# Designing a minibinder against a DUF5615 protein

Let's begin with a serine. It sits on a helix of our target, a DUF5615 domain-containing protein from Terriglobia, a small polar residue with leucine and isoleucine for neighbours.

Here is the target: MIALLLDQGLAPGAAAILRERGFDAIHVIEIGLDRADDSDILAAARLQNRTCVTLDHDFHTHLAVAGQGRPSVILLRIEGLVAAEQADLIGSICINCDALLTEGAAVSADGRSLRVRRLPLR

And here is our starting minibinder, 69 residues long: QEEEEEEGPYFLIFWILISALFKLGLNAKEVKKIGKEAKKAVEKAGDDEAEAFIKAFKKFAKEWLEEKQ

The predicted pose of the binder on its target:
């Protein structure tokens, strides 16, 4: 089961709920990165072998420019979810895409569909 | 640029099913085990459509819940 790093766009409570459900999940506020730039968050995720979870479209741009096979990124394209709903969605993606996220993938999800691209982005 | 995409209705149904299992107290390992059993069943039958996977997932989830009762 992959490990997760939730960025500042997600509720800290979502990470706590994911941990209660047995996911290895932390929020950037827990490691002092709540005001960090996208590149610093991605670097931390890569160093700790975590999949980054974000609402920020720019993370995929950073992955494309870097040309690296890690970290995996999950982009949520749906807003207004409370912490429990965020945890439900993130957990569902992890279960559905566990192998792809382990190998290196950029995953984009809204309430209706899931898109997956293998890293590195070209 | 390869992209894989699940059709909307099937991902939404999967998300609803997973959410329900978490609310019933299953953890990530238990849900993942149900998913692996469902995937194995559809692969053995030679059927890899999303609809078949969702049917198998519901079946194994129901059996798991009945054993817990």
């Amino acid at each position: 089961m992959i490990a997760l790093l939730l960025d500042q766009g997600l509720a800290p409570g979502a990470a706590a709920i994911l941990r209660e459900r047995g996911f290895d999940a932390i929020h950037v506020i827990e490691i002092g990165l709540d005001r960090a730039d996208d590149s610093d968050i991605l670097a931390a995720a890569r160093l700790q072998n975590r999949t980054c979870v974000t609402l920020d479209h720019d993370f995929h741009t950073h992955l494309a420019v870097a040309g690296q096979g890690r970290p995996s990124v999950i982009l949520l394209r749906i807003e207004g979810l409370v912490a429990a709903e965020q945890a439900d969605l993130i957990g569902s993606i992890c279960i559905n895409c566990d192998a792809l996220l382990t190998e290196g993938a950029a995953v984009s999800a809204d309430g209706r569909s899931l898109r997956v691209r293998r890293l590195p982005l070209r | 640029q390869e992209e894989e995409e699940e059709e909307g209705p099937y991902f939404l149904i999967f998300w609803i099913l997973i959410s329900a299992l978490f609310k019933l107290g299953l953890n990530a390992k238990e849900v993942k085990k149900i998913g692996k059993e469902a995937k194995k069943a559809v692969e053995k039958a030679g059927d890899d459509e999303a609809e078949a996977f969702i049917k198998a997932f519901k079946k194994f989830a129901k059996e798991w819940l009945e054993e817990k009762q």

The structures and binding outcomes are all predictions, with no measured affinity behind them.

That serine is the target's Ser92. The binder lays its first helix across it, and its second helix reaches the target's Ile95 and Asp98. A script chooses the substitutions, and we compare each candidate with the working design, the best so far.

## 1. Lys32Gln and Ala50Gly

With Lys32Gln and Ala50Gly, predicted affinity rises. On the binder's second helix, Gln32 trades lysine's salt bridge to the target's Asp98 for a hydrogen bond and still touches Met1, so a charge seems unnecessary here. Position 50, in the third helix, makes no lasting contact either way. We can't divide the credit, and both carry forward.

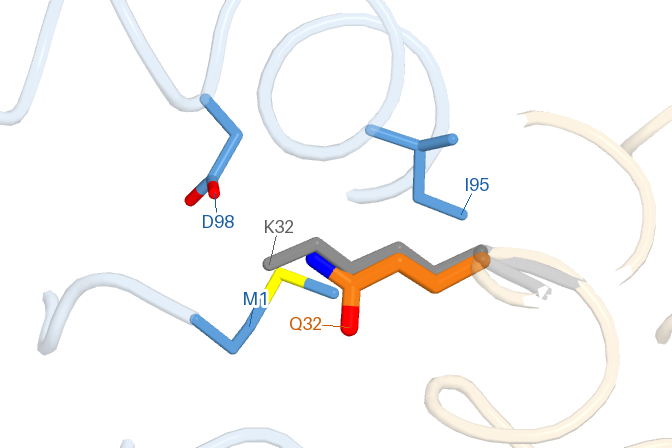
Lys32Gln near the target's Met1, Ile95 and Asp98, with the old side chain gray, the new one orange and target residues blue. These views use one predicted model apiece and draw its polar contacts as dashes; the text goes by what most predictions agree on, which may be fewer bonds.

## 2. Glu2Asp, Glu4Leu, Ser19Lys and Phe22Trp

Together, Glu2Asp, Glu4Leu, Ser19Lys and Phe22Trp are expected to hurt badly. In the binder's opening loop, Asp2 gains a salt bridge to the target's Arg118, while Leu4 exchanges contact with Arg117 for a backbone bond to Val116. On the first helix, Lys19 and Trp22 both touch the target's Asp88. Crowding is possible, but the contacts don't explain the loss.

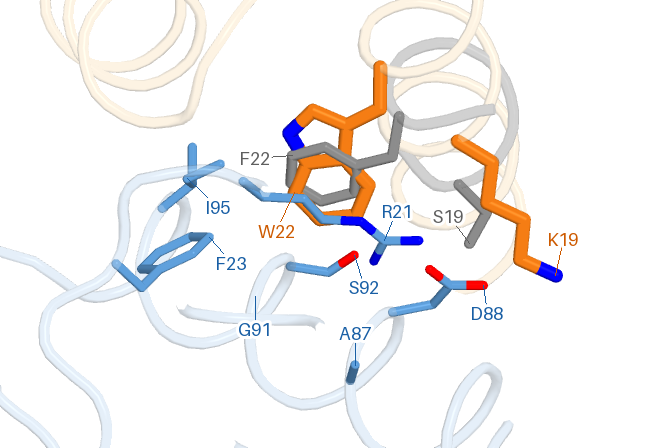
Phe22Trp and Ser19Lys near the target's Arg21, Phe23, Asp88 and Gly91.

## 3. Trp15Ile and Gly35Ile

The candidate with Trp15Ile and Gly35Ile is inferior by the score. Trp15, on the binder's first helix, spans the target's Ile78, Asp88, Leu89, Ser92 and Gly111; isoleucine reaches only Ser92. Ile35 adds a contact from the second helix to the target's Ile95, but that probably can't repay the loss of a broad ring.

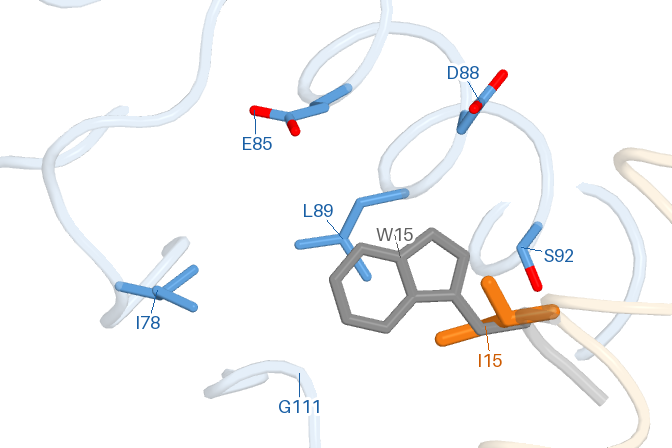
Trp15Ile near the target's Ile78, Asp88, Leu89 and Ser92.

## 4. Val31Ala and Asp48Glu

Val31Ala with Asp48Glu leaves predicted affinity essentially unchanged. Shortening the binder's Val31, in the second helix, nearly removes its contact with the target's Ile95, though the binder's Gln32 now touches that residue and may compensate. Loop position 48 stays off the interface. We keep the working design.

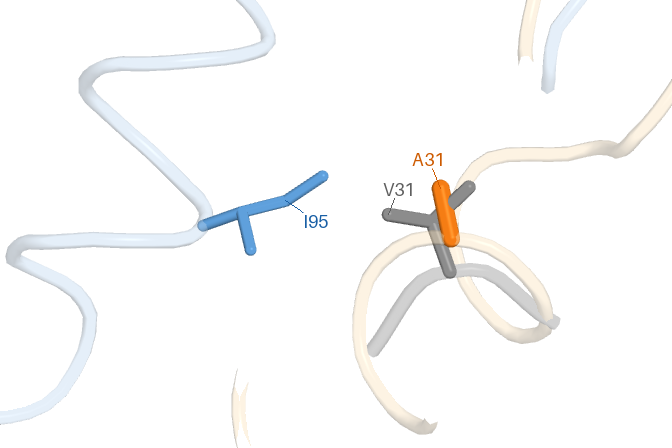
Val31Ala beside the target's Ile95.

## 5. Phe11Leu and Asn27Ser

Predicted affinity falls sharply with Phe11Leu and Asn27Ser. From the binder's first helix, Phe11 bridges the target's helix, at Leu89, Ser92 and Ile93, to Ser113 and Leu114. Leucine keeps only the last two, apparently too small to span the gap. Loop position 27 merely grazes the target's Arg21 in both forms, so suspicion falls on the missing ring.

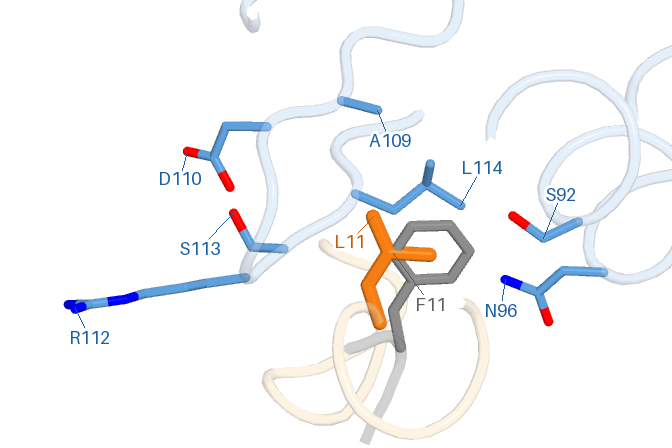
Phe11Leu near the target's Ser92, Ser113 and Leu114.

## 6. Glu2Gln, Glu4His, Gly8Trp and Ala52Gly

Next come Glu2Gln, Glu4His, Gly8Trp and Ala52Gly, which are expected to help. Gly8, in the binder's short strand, hardly meets the target. Trp8 rests against the target's Asn96 and Leu114 and bonds to the Leu114 backbone, while the binder's Glu6 pairs with Val116. These are the bonds that join strands into a sheet, a plausible source of the gain.

In the binder's loop, Gln2 and His4 loosen their contact with the target's Arg117, and position 52, in the third helix, remains uninvolved. All four carry forward, none individually proven.

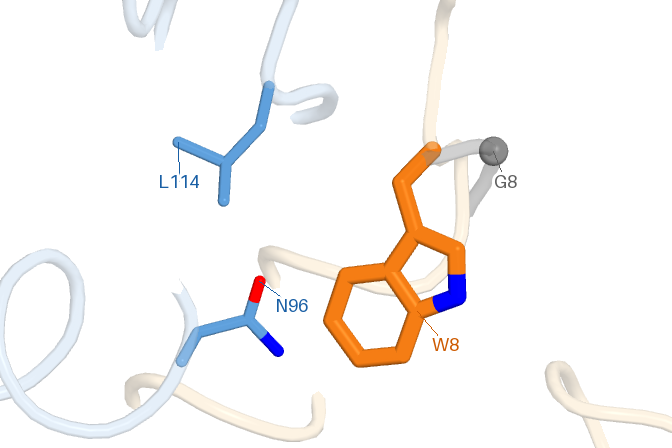
Gly8Trp beside the target's Asn96 and Leu114.

## 7. Glu3Asp and Ile18Thr

Glu3Asp and Ile18Thr give a candidate that is superior by the score. The shorter Asp3, in the binder's loop, lets go of the target's Arg122. On the first helix, Ile18 simply leans on the target's Ser92, whereas threonine, also branched, offers it a hydrogen bond. The binder's Lys23 gains a salt bridge to the target's Asp88 as well. Better polar pairing may be the reason, and this becomes the working design.

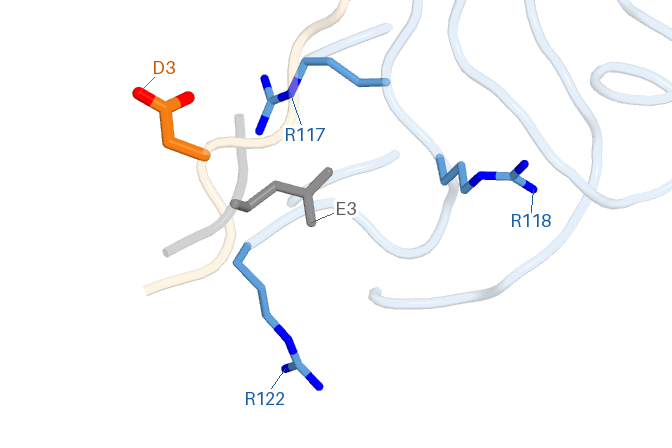
Glu3Asp near the target's Arg117, Arg118 and Arg122.

## 8. Trp8Met and Phe14Arg

With Trp8Met and Phe14Arg, predicted affinity falls. Met8 preserves the strand's backbone bond and its contact with the target's Asn96. On the binder's first helix, Phe14 covers the target's Ile95 and Asn96; arginine hydrogen-bonds to Asn96 but leaves Ile95. Losing that hydrophobic contact could be the cost, though the binder's Glu7 also loses its bond to the target's Ser113.

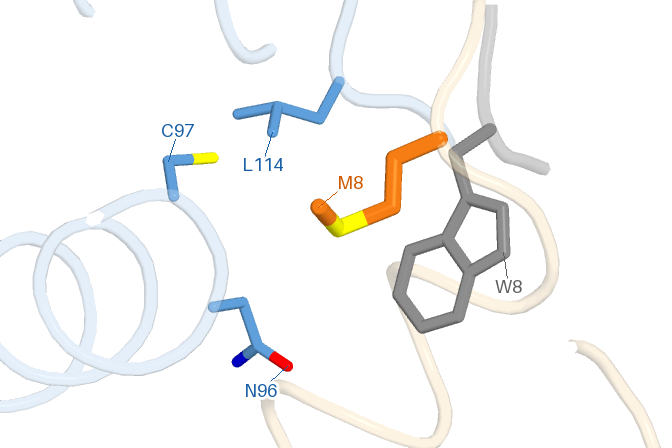
Trp8Met near the target's Asn96, Cys97 and Leu114.

## 9. Gln1Ser and Ala45Met

By the score, Gln1Ser and Ala45Met make little difference. The binder's first residue goes from brushing the target's Arg122 to no stable contact, and position 45, in the second helix, has none before or after. Both lie outside the main interface, and neither is kept.

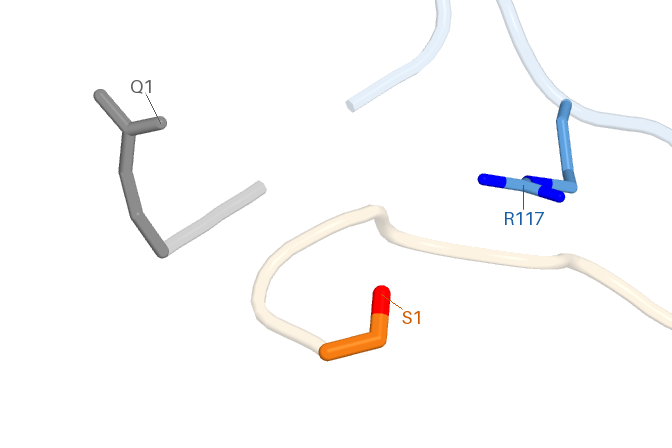
Gln1Ser near the target's Arg117, with the old binder laid onto the new pose.

## 10. Trp15Ile and Ser19Ile

Trp15Ile, paired with Ser19Ile, is expected to hurt considerably. The binder's Ile15 touches the target's Ser92, Ile93 and Asn96, abandoning Ile78, Asp88 and Leu89. One turn along, Ile19 adds the target's Leu89 to serine's contact with Asp88. Two branched side chains apparently don't replace one flat ring.

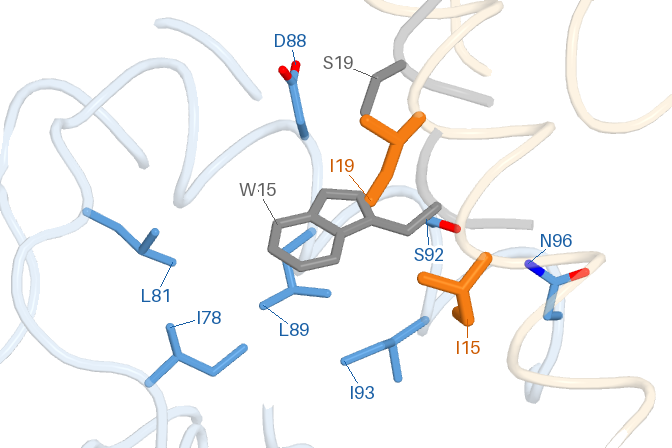
Trp15Ile and Ser19Ile near the target's Ile78, Asp88, Leu89 and Ser92.

## 11. Phe14Arg and Trp15Ile

Combine Phe14Arg with Trp15Ile, and predicted affinity drops steeply. The binder's Arg14 bonds to the target's Asn96 but gives up Ile95, and Ile15 again misses Ile78, Asp88 and Leu89. New polar contacts appear, including one from the binder's Ser19 to the target's Ser92, yet they seem poor compensation for two aromatic rings.

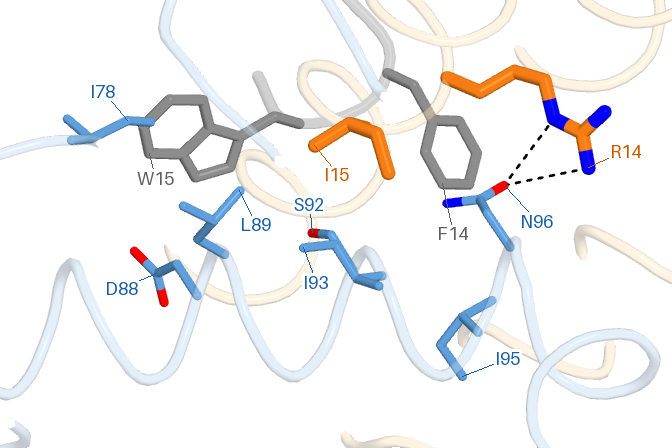
Trp15Ile and Phe14Arg near the target's Ile78, Leu89, Ser92, Ile95 and Asn96.

## 12. Phe14Arg and Val31Ala

Phe14Arg with Val31Ala is far inferior by the score. Notice that both original binder residues touch the target's Ile95. Arg14 retains only Asn96, and Ala31 scarcely reaches the isoleucine. That alanine was tolerated earlier, with Phe14 present, so perhaps this hydrophobic patch can spare the valine but not the ring too.

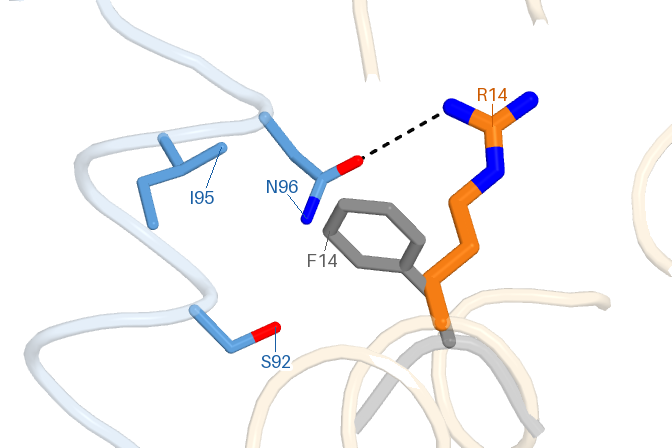
Phe14Arg near the target's Ser92, Ile95 and Asn96.

## 13. Trp8Met, Pro9Glu, Phe11Leu and Val31Ala

A large fall in predicted affinity follows Trp8Met, Pro9Glu, Phe11Leu and Val31Ala. The binder's Met8 keeps its backbone bond but loses the target's Asn96, while loop position 9 stays marginal. Leu11 again leaves the target's Leu89, Ser92 and Ile93, and Ala31 retreats from Ile95. The binder's Thr18 also loses its hydrogen bond. Several contacts thin at once, so we can't single out a cause.

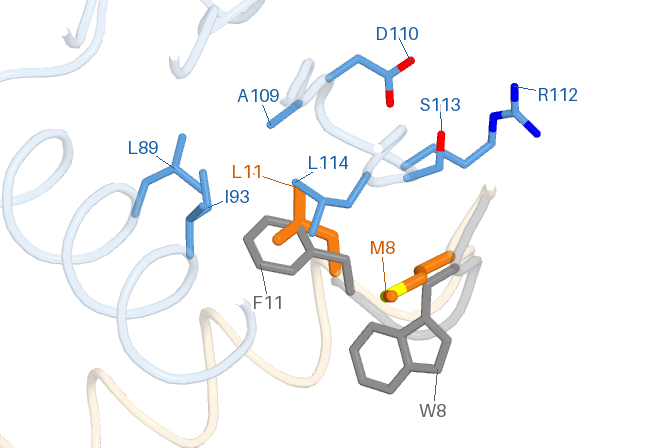
Phe11Leu and Trp8Met near the target's Leu89, Ile93, Ser113 and Leu114.

## 14. Glu5Tyr, Glu6Gln, Phe11Trp and Lys23Leu

The set Glu5Tyr, Glu6Gln, Phe11Trp and Lys23Leu is expected to hurt greatly. The binder's Trp11 keeps most of phenylalanine's contacts and adds a bond to the target's Asp110 backbone. But the strand pairing shifts: Gln6 bonds to the target's Leu114 instead of Val116, and Glu7 loses Ser113 and Arg115. Tyr5, in the binder's loop, leaves the target's Arg117, and Leu23, on the first helix, cannot form lysine's salt bridge to Asp88. Lost charge pairing may matter as much as ring size.

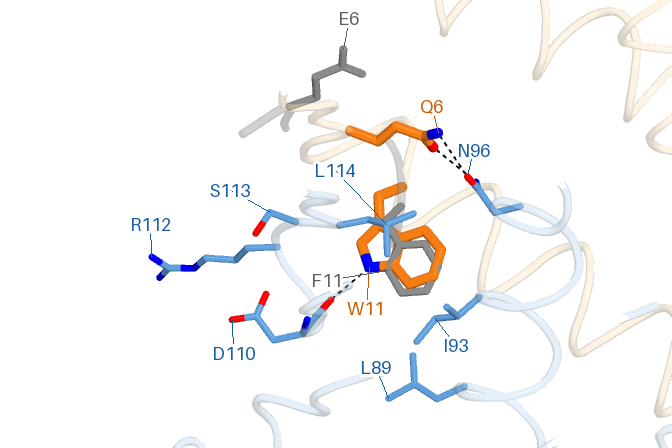
Phe11Trp and Glu6Gln near the target's Leu89, Asn96, Asp110 and Leu114.

## 15. Phe14Arg and Ser19Ile

With Phe14Arg and Ser19Ile, the score marks the candidate as much inferior. The binder's Arg14 touches the target's Asn96 without covering Ile95. Ile19 meets only the target's Asp88, as serine does, placing a hydrocarbon beside a carboxylate. Either mismatch could contribute.

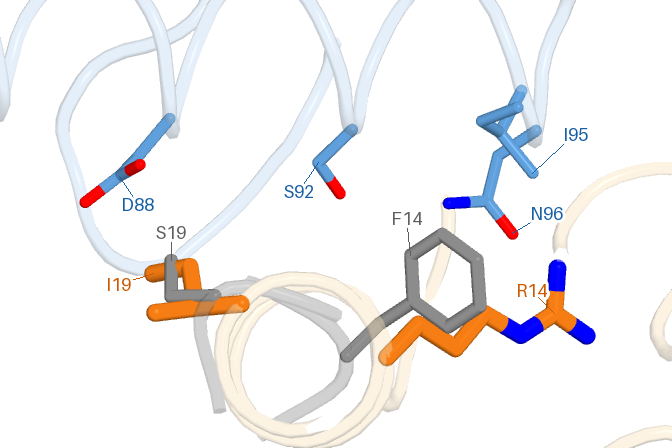
Phe14Arg and Ser19Ile near the target's Asp88, Ile95 and Asn96.

## 16. Phe14Arg and Gly46Ser

Predicted affinity falls a long way with Phe14Arg and Gly46Ser. Once more the binder's arginine keeps the target's Asn96 and loses Ile95, even as Phe22 and Gln32 pick up that contact. Position 46 lies in a binder loop off the interface, which points toward Arg14, although replacing a loop glycine could also strain the fold.

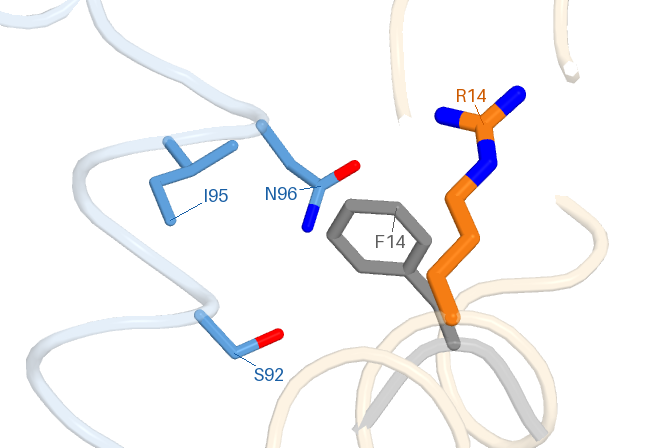
Phe14Arg beside the target's Ser92, Ile95 and Asn96.

## 17. His4Asn, Phe11Leu, Ser19Tyr and Asn27Glu

Taken together, His4Asn, Phe11Leu, Ser19Tyr and Asn27Glu are expected to hurt severely. Beforehand, the binder's His4 and Asn27 only skim the target, Ser19 meets its Asp88, and Phe11 bridges its helix and strands. Afterward, the binder's placement is too uncertain for us to read contacts. The result fits the earlier Leu11 candidates without establishing a cause.

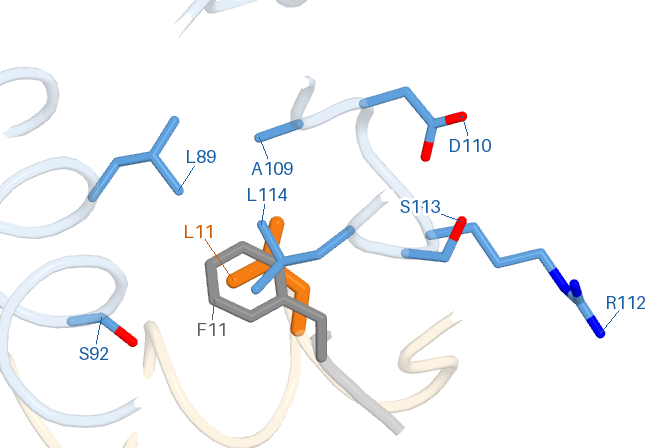
Phe11Leu near the target's Leu89, Ser92, Ser113 and Leu114.

## 18. Glu7Leu and Phe14Ser

Glu7Leu and Phe14Ser lower predicted affinity substantially. Glu7, on the binder's strand, hydrogen-bonds to the target's Ser113 and forms a salt bridge with Arg115; leucine can do neither. The binder's Ser14 bonds to the target's Asn96 but leaves Ile95. As with arginine, a polar bond here seems no substitute for the ring.

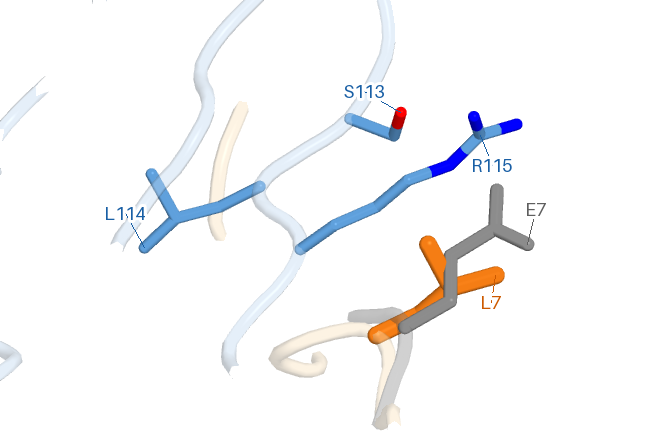
Glu7Leu near the target's Ser113, Leu114 and Arg115.

## What this target wants

The best design is candidate 7, far superior to the start by the score and with a confidently predicted interface. It carries Glu2Gln, Glu3Asp, Glu4His, Gly8Trp, Ile18Thr, Lys32Gln, Ala50Gly and Ala52Gly.

Here is its sequence: QQDHEEEWPYFLIFWILTSALFKLGLNAKEVQKIGKEAKKAVEKAGDDEGEGFIKAFKKFAKEWLEEKQ

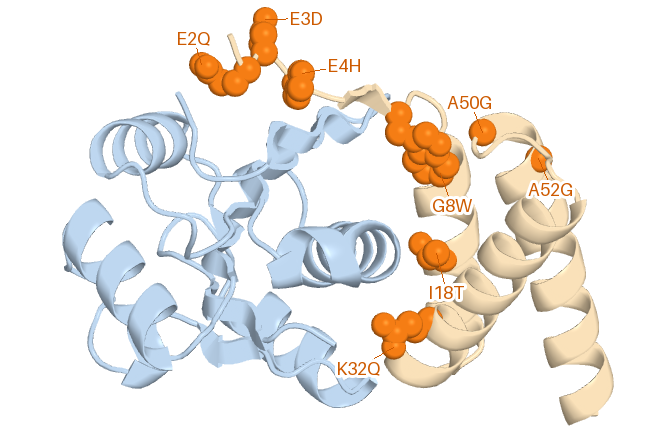
The whole final complex, target pale blue and binder pale orange, with side chains that differ from the start as orange spheres.

The predictions favor an aromatic core on the binder's first helix: Phe11 between the target's Leu89, Ile93 and Leu114, Phe14 over Ile95, and Trp15 reaching Ile78 and Leu89. Beside it, they favor a binder strand paired with the target's Leu114 and Val116, with Trp8 against Asn96.

Around that core, the favored design gives polar residues polar partners: the binder's Thr18 for the target's Ser92, Glu7 for Arg115, Lys23 for Asp88 and Gln32 for Asp98. Its Phe22 rests against the target's Arg21 and Phe23.

Because substitutions always come in groups, these preferences remain inferences. Still, the predictions argue against bulk at binder position 19, against losing the charge at 7, and most consistently against trading the rings at 11, 14 and 15 for smaller or polar side chains.